The starting design is a 78-residue minibinder with three helices and a loop joining the second to the third. It has no reliably predicted position on its target, a GAF domain-containing protein from Bacilli. All the structures and binding effects described here come from computation, and none is an experimental result.

Target sequence: MERLSEWLMGYQAKWGCDFLGIAMDVAAEDAPKEIRWLHVAGNRSEAYKNIRLQVGRGIAGMVWKTARTQLDEHIYQQPDKLVEYPIARTEKLQTALAAPVMEDKEVQAVLMSGYREDHSFSALERQQLEAAAAELSQLLRK

Starting design: SPEIEREIRIIIRFMAYTLKVIRAFENGDPESANYIYYEPPADGSSAEEAISLFIEDMADVFDEQFERLREKLQQEQQ

In silico complex, binder last:
Amino acid sequence: MERLSEWLMGYQAKWGCDFLGIAMDVAAEDAPKEIRWLHVAGNRSEAYKNIRLQVGRGIAGMVWKTARTQLDEHIYQQPDKLVEYPIARTEKLQTALAAPVMEDKEVQAVLMSGYREDHSFSALERQQLEAAAAELSQLLRK
Amino acid sequence: SPEIEREIRIIIRFMAYTLKVIRAFENGDPESANYIYYEPPADGSSAEEAISLFIEDMADVFDEQFERLREKLQQEQQ
């Protein structure tokens, strides 16, 4: 776990994003999934620890459901999104890009980059996040 | 101005949505828990504690929105 935290802080510093986080399922094997932010960098508070999501709820829950990278922009101008996205409320994120961490055809985790100001994610930035998510999949196997 | 009107409309929508969640909670609506998203009872907390955390969180959101409105009013006076 120290390895994942260092990995995450390295990418957060490299990309200069305000927030970088890994959300994972912590439920027992036969229980409904419970998605938590287990590793974060650039956070302003510890409130992320109180967040719990079901599949299809919140940014990470939606990415878990769809297995597709999701971009959310202008979050604080969209009340429905801001109420549905506790991580954006607690970390004051305006823009977020979240990619699924895949093992075969299954989501293992969600990797999310976020900014507290408006930010336009380029195609290169999206590719970089998705490549990091693939790297994270390999790290989680070990 | 159009920018000020937009900020005011955003605040009103936040108020309306927040009240909607509170009313769902008061009525015992099962979906109220889906709007809160905070950890309850496994650590001894209750549904009441979860709604309190949501209300505190929304208070912080309102503070941010009022600061944005204040800044835009100051900018338009310059």

Replacements are always in the binder, and each mutant is built from and compared with the parent, the best design so far.

Glu39Tyr + Gln65Ile leaves predicted affinity about the same, so the starting design remains the parent. In the loop, Tyr39 only grazes target Arg52 and Gln54, while Ile65 in helix 3 brushes target Tyr76. Neither side chain finds a surface to settle against.

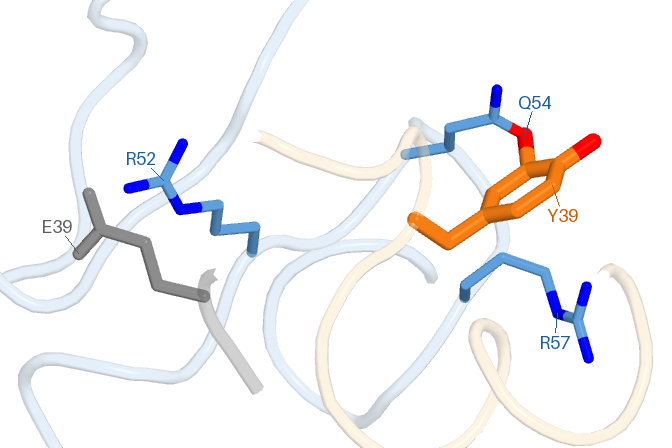
Glu39Tyr near target Arg52, Gln54 and Arg57, with the old binder laid onto the new pose, the old side chain gray, the new one orange and target residues blue. Here and below, any dashes link polar atoms that lie close in one sampled model; the discussion ignores those that don't recur across predictions.

Phe14Ala + Tyr17Lys is a better predicted binder and becomes the parent. Helix 1 now has a defined seat: Ala14 rests on target Pro79 and Asp80, and Lys17 lies across target Val83 and forms a salt bridge with Glu84. A small alanine may let the helix approach while lysine supplies a complementary charge, though their contributions cannot be separated.

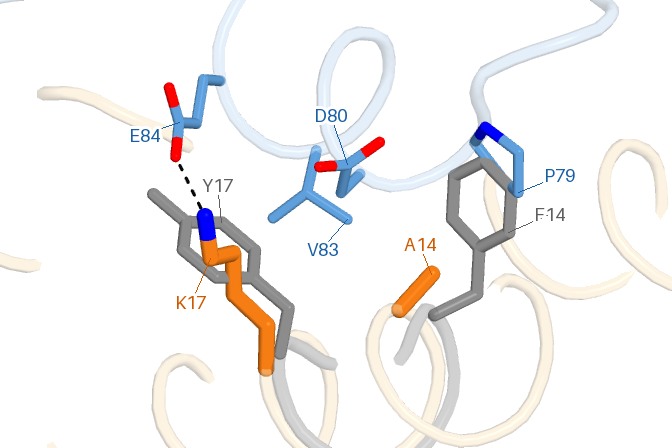
Phe14Ala + Tyr17Lys with target Pro79, Asp80, Val83 and Glu84, the old binder laid onto the new pose.

Tyr37Leu + Arg68Phe brings a large predicted loss. In the parent, loop residue Tyr37 leans on target Pro86, and Arg68 in helix 3 hydrogen-bonds to the backbone of target Tyr76. Phenylalanine cannot make that bond and leucine has less reach than tyrosine, but the mutant's placement is too uncertain to show which matters.

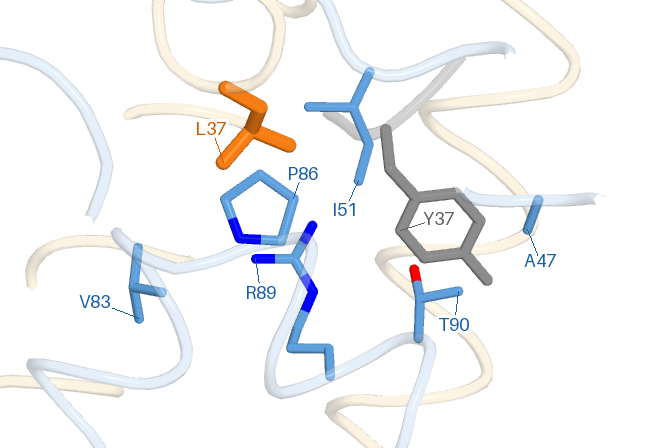
Tyr37Leu laid onto the parent's pose, near target Ile51, Pro86 and Thr90.

With Tyr35Phe + Tyr38Leu, predicted affinity decreases. Tyr35 in helix 2 hydrogen-bonds to target Arg57 and covers Val83 and Glu84; without the hydroxyl, Phe35 simply lies against Arg57. In the loop, Leu38 gives up most of tyrosine's contact with target Asn50. Either change could contribute.

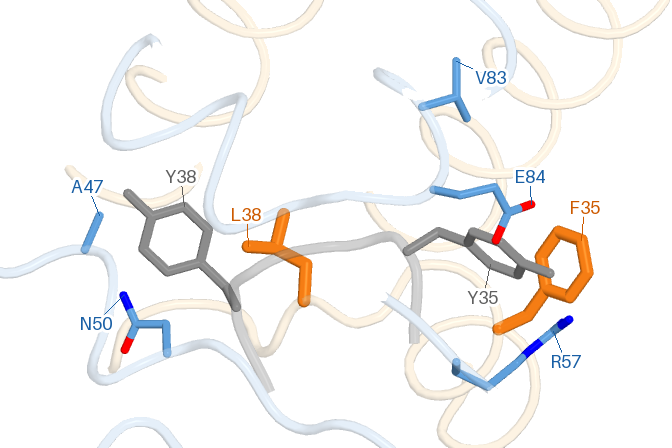
Tyr35Phe + Tyr38Leu with target Asn50, Arg57, Val83 and Glu84.

Ala33Asn + Tyr38Ile gives a predicted gain and is carried forward. Where Ala33 in helix 2 scarcely reaches target Arg52, asparagine lies against it and forms a hydrogen bond. Ile38 only skims target Asn50 and Arg52, losing tyrosine's packing on the former. Elsewhere, binder Tyr37 picks up target Thr90, and binder Val61 meets target Pro79. The new hydrogen bond is a plausible contributor, but is not tested alone.

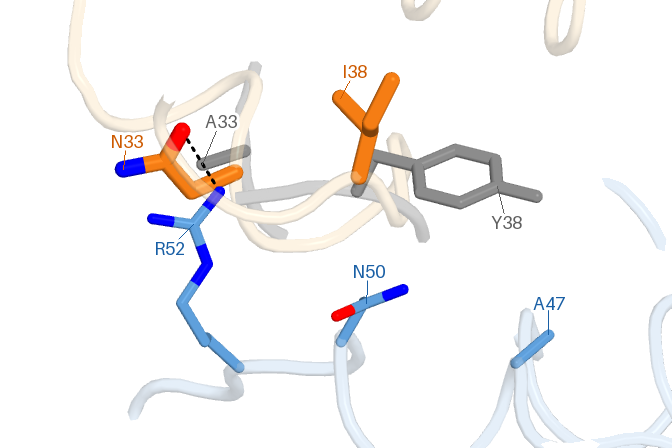
Ala33Asn + Tyr38Ile with target Ala47, Asn50 and Arg52.

Glu31Lys + Tyr37Gln is a much poorer predicted binder. Glu31 in helix 2 forms a salt bridge with target Arg57, whereas the positive lysine finds no stable partner. Tyr37 spreads over target Ala47, Asn50, Ile51, Pro86 and Thr90, but glutamine meets just Asn50 and Arg52. Binder Ile10, Asn34 and Tyr35 also lose interactions, suggesting a wider loosening.

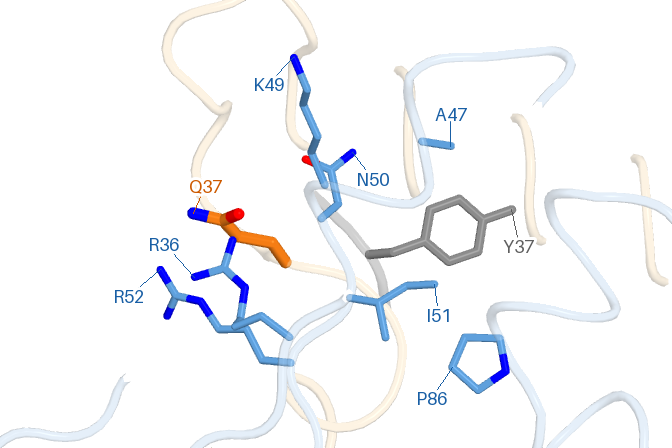
Tyr37Gln with target Ala47, Asn50, Ile51, Arg52 and Pro86.

Pro30Ser + Tyr35Phe has far lower predicted affinity. Position 30 makes no lasting target contact either way. Phe35 loses tyrosine's packing on target Val83 and Glu84 and its backbone hydrogen bond to Arg89, while binder Glu31 and Asn34 lose their bonds to target Arg57 and Gln54. Both mutants carrying Phe35 fare worse, which points toward tyrosine here, although losing Pro30 might also unsettle helix 2.

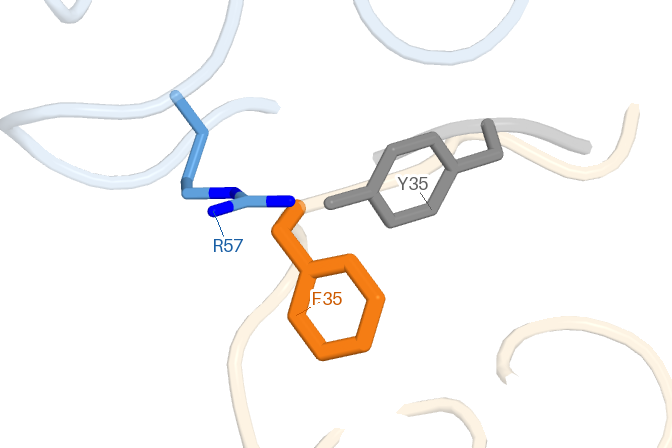
Tyr35Phe near target Arg57, the old binder laid onto the new pose.

For Asn33His + Met58Phe, predicted affinity decreases sharply. The parent's Asn33 bonds to target Arg52, and Met58 in helix 3 sits on target Val83; the mutant has no dependable docking. Rigid rings may fit poorly where a small amide and a flexible methionine sit.

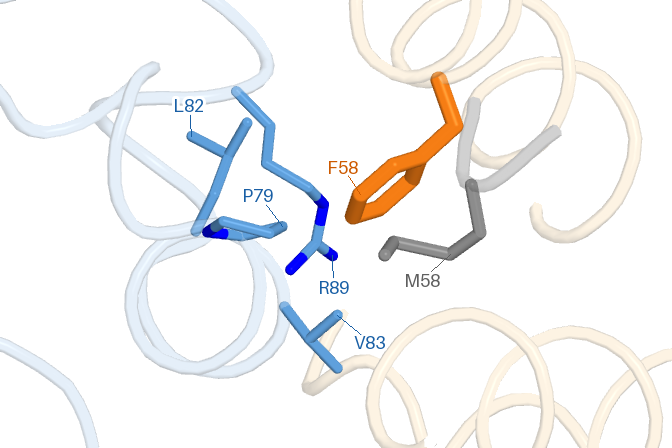
Met58Phe with target Pro79, Leu82, Val83 and Arg89.

Tyr37Pro produces a large predicted gain and becomes the parent. Proline keeps the packing on target Asn50, Ile51 and Pro86 while giving up Ala47 and Thr90. Binder Phe62 now reaches target Pro79, and the salt bridge from binder Asp57 to target Arg89 disappears. The credit belongs to this single replacement. Since its footprint shrinks, a reasonable inference is that proline holds the loop in a shape that suits this patch.

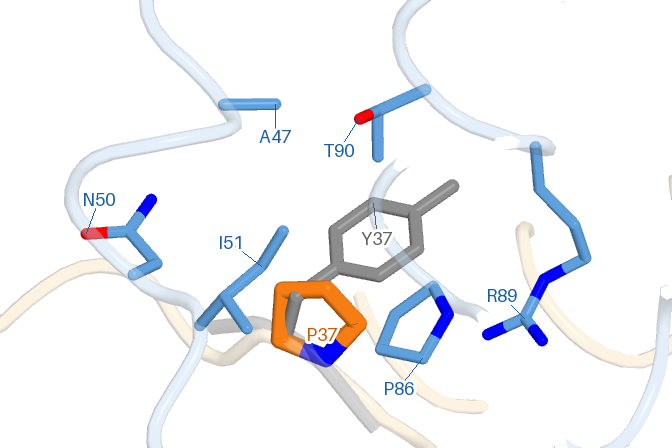
Tyr37Pro with target Ala47, Asn50, Ile51, Pro86 and Thr90.

Lys17Thr + Glu39Asn is a poorer predicted binder. Thr17 still contacts target Val83 but, being short and neutral, cannot keep the salt bridge to Glu84. Asn39 sits more closely on target Asn50 than glutamate does, so the missing charge pair seems the likelier cause.

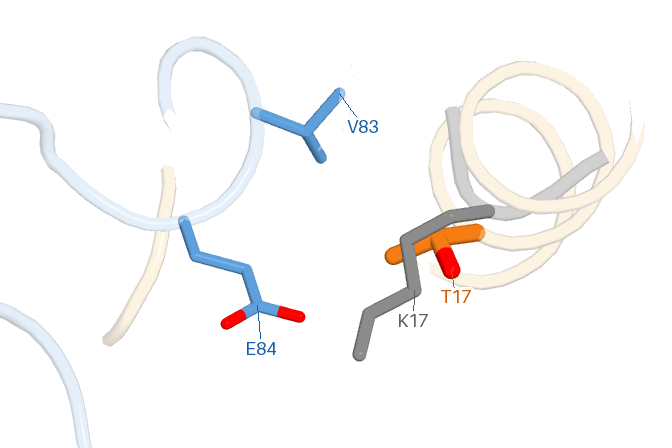
Lys17Thr with target Val83 and Glu84.

Ala14His + Gln65Phe causes a large predicted loss. In the parent, Ala14 fits against target Pro79 and Asp80, and Gln65 touches the same proline while bonding to the backbone of target Tyr76. The mutant cannot be placed reliably. Histidine may crowd helix 1 off the surface, and phenylalanine lacks glutamine's hydrogen-bonding amide.

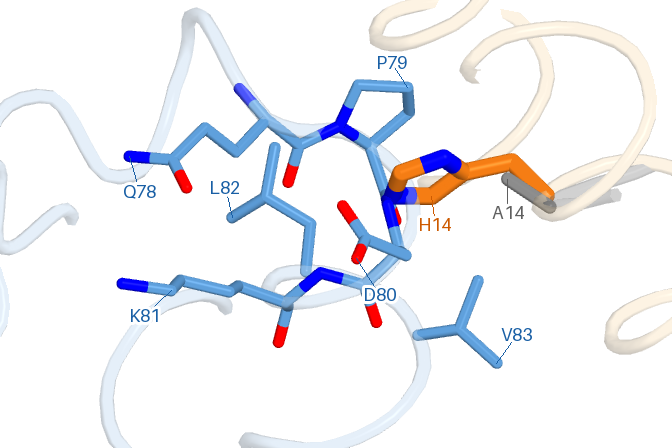
Ala14His laid onto the parent's pose, beside target Gln78 through Val83.

With Ile38Tyr + Leu53Ala, predicted affinity is essentially unchanged, and the parent stays. Tyr38 replaces isoleucine's glancing contacts with hydrogen bonds from its own backbone to target Arg52 and the backbone of Asn50. Binder position 53 has no steady contact before or after. Binder Glu39 gains a salt bridge to target Arg36, but binder Lys17 comes close to the like-charged target Arg57, so the effects may cancel.

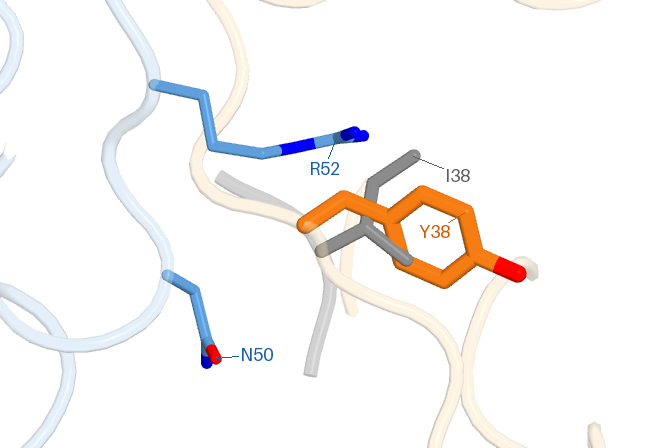
Ile38Tyr with target Asn50 and Arg52.

Predicted affinity is much lower for Glu31His + Phe54Asp. The pair removes the acid that meets target Arg57 and the helix 3 ring that lies against target Arg89, and no clear binding arrangement remains. Aspartate might look a natural partner for arginine, but this spot may need a broad nonpolar face instead.

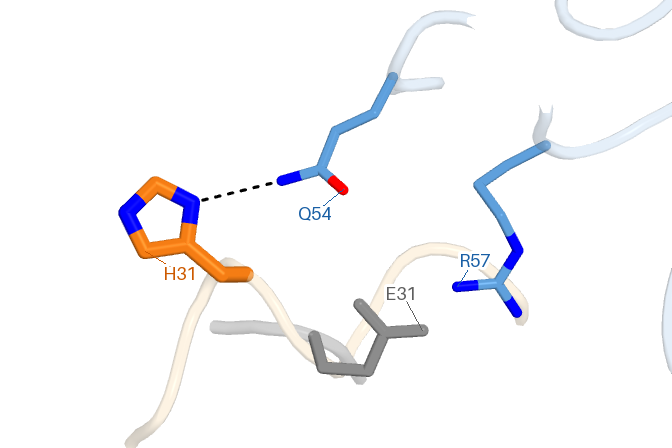
Glu31His with target Gln54 and Arg57.

Asn34Asp + Met58Asp is a far poorer predicted binder. The parent's Asn34 hydrogen-bonds to both the backbone and side chain of target Gln54, and Met58 covers target Val83; the mutant's position is unresolved. Aspartate lacks asparagine's side-chain hydrogen-bond donor, and at position 58 it would put charge against a hydrophobic surface. Either could be costly.

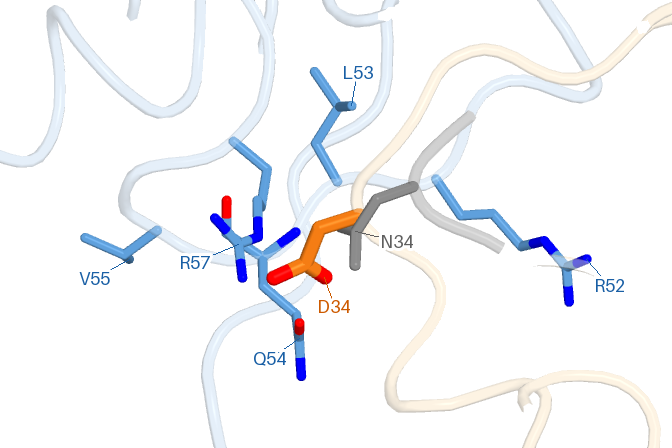
Asn34Asp laid onto the parent's pose, near target Arg52, Gln54 and Arg57.

Ile38Val + Glu39Arg makes no appreciable difference to predicted affinity and is not kept. Old and new residues alike brush target Asn50, with position 38 also skimming target Arg52. Even a charge reversal is tolerated, which suggests that these side chains lie at the rim of the interface.

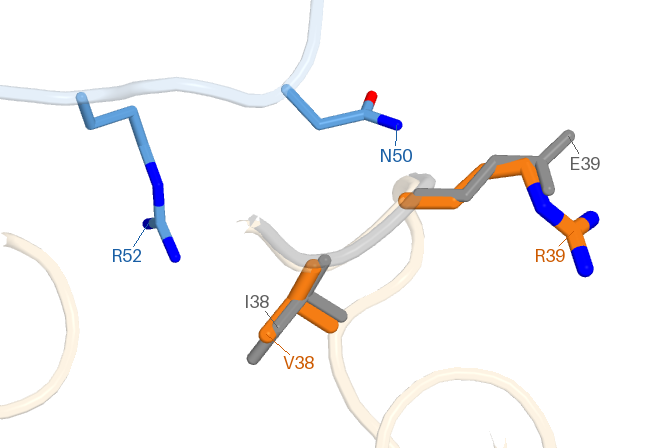
Ile38Val + Glu39Arg with target Asn50 and Arg52.

With Thr18Val + Phe62Leu, predicted affinity increases, and both replacements pass into the parent. Their own contacts hardly change: position 18 in helix 1 grazes target Val83, and position 62 in helix 3 rests on target Pro79. The difference appears at target Asp80, which gains a salt bridge from binder Arg13, plus packing and a hydrogen bond to its backbone from binder Lys17. Repacking between the helices may seat helix 1 better.

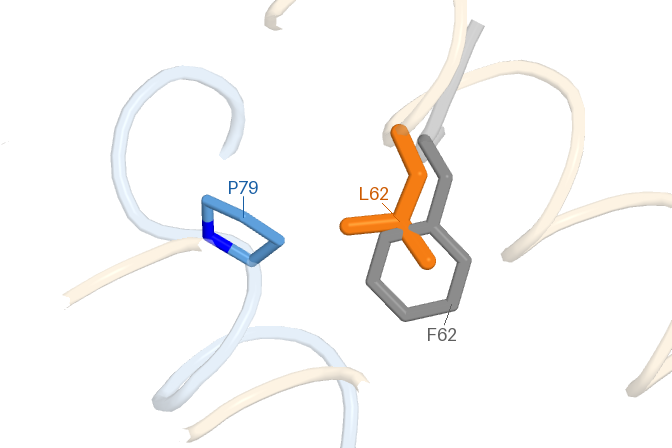
Phe62Leu with target Pro79.

Glu39Pro + Ser52Asp leads to a large predicted loss. Glu39 brushes target Asn50, and proline adds only faint contacts with target Ala47, Ile51 and Thr90; binder position 52 has no steady contact in either form. Binder Pro37 and Pro40 gain interactions, but Glu31 loses its salt bridge to target Arg57 and Asn33 lets go of target Arg52. Another proline may reshape the loop at the expense of helix 2.

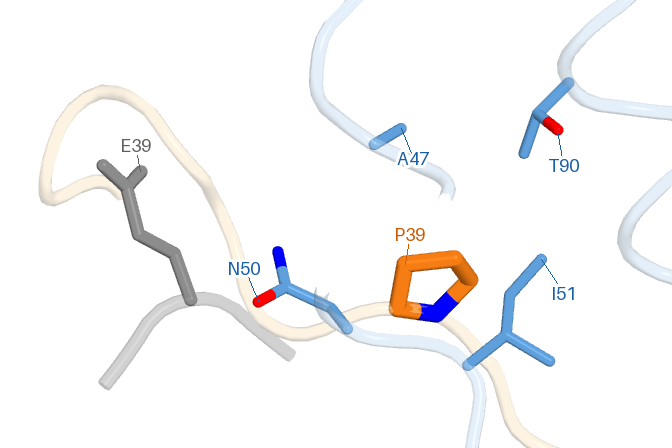
Glu39Pro with target Ala47, Asn50, Ile51 and Thr90, the old binder laid onto the new pose.

Pro40Glu + Gln65Ala has much lower predicted affinity. Alanine loses glutamine's hydrogen bond to the target Tyr76 backbone and its packing on Gln77 and Pro79. Glu40 just reaches target Glu34, whereas Pro40 has no stable contact. The binder shifts, making new contacts through Arg6, Arg9 and Ala42 but pulling Ala14 off target Pro79 and Asp80. A lost anchor, a looser loop or both could be responsible.

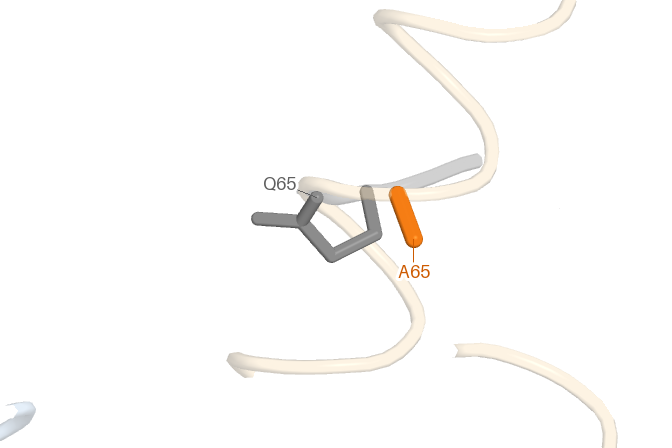
Gln65Ala, the old binder laid onto the new pose, with no target residue near enough to draw.

Ile10Ser is a poorer predicted binder. Isoleucine in helix 1 lies against target Gln78 and Pro79, while serine hydrogen-bonds to the side chain and backbone of target Asp80. Binder Lys17 loses its hold on that aspartate, and contacts around binder Val18, Ile36 and Pro37 rearrange. The new polar bonds apparently do not repay the lost packing and the displaced lysine.

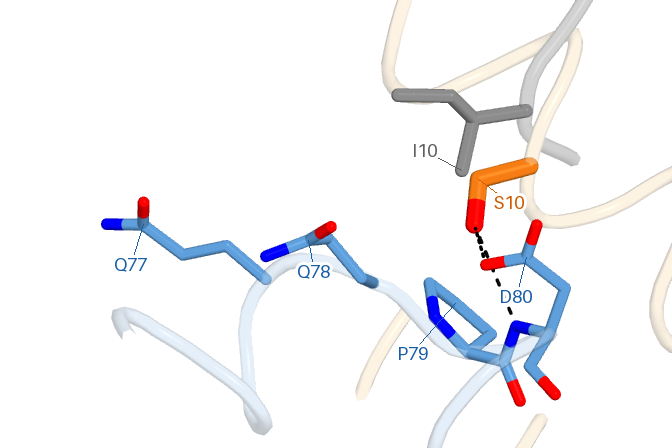
Ile10Ser with target Gln77, Gln78, Pro79 and Asp80.

The best design overall carries Phe14Ala + Tyr17Lys + Thr18Val + Ala33Asn + Tyr37Pro + Tyr38Ile + Phe62Leu. Its predicted affinity is far higher than the starting design's, and its interface is modelled with confidence.

Final design: SPEIEREIRIIIRAMAKVLKVIRAFENGDPESNNYIPIEPPADGSSAEEAISLFIEDMADVLDEQFERLREKLQQEQQ

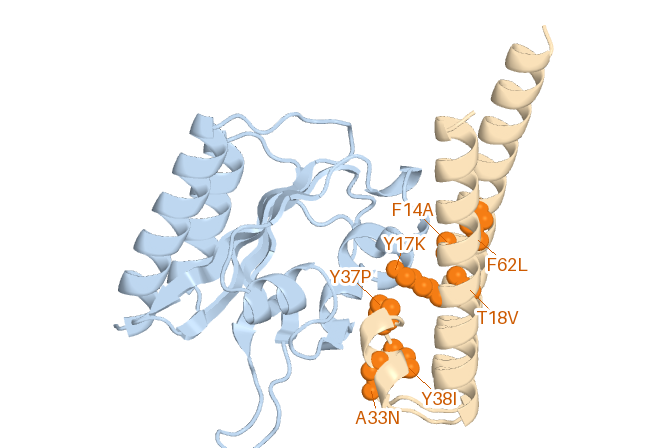
The whole final complex, with the target pale blue, the binder pale orange and side chains that differ from the start as orange spheres.

The predictions favor a binder that covers target Pro79, Leu82 and Val83 with nonpolar side chains and meets the surrounding charges with their opposites. On helix 1, that means hydrophobic Ile10, small Ala14, and positive Arg13 and Lys17 facing target Asp80 and Glu84. Helix 3 supplies packing through Phe54, Met58, Val61 and Leu62, with the Gln65 amide reaching the target Tyr76 backbone. On helix 2, the favored set is acidic Glu31 for target Arg57, the Asn33 and Asn34 amides for target Arg52 and Gln54, and Tyr35 over target Val83 and Glu84. In the loop, Pro37 fits against target Asn50, Ile51 and Pro86, while positions 38 and 39 tolerate more variety.

Only Pro37 and Ile10 are supported by single replacements; the other preferences rest on paired changes and modelled contacts. With that caution, the predictions argue against bulk at binder position 14, serine at 10, acids at 54 or 58, phenylalanine at 35, proline at 39, and removal of the charged or amide groups at 17, 31, 33, 34 and 65.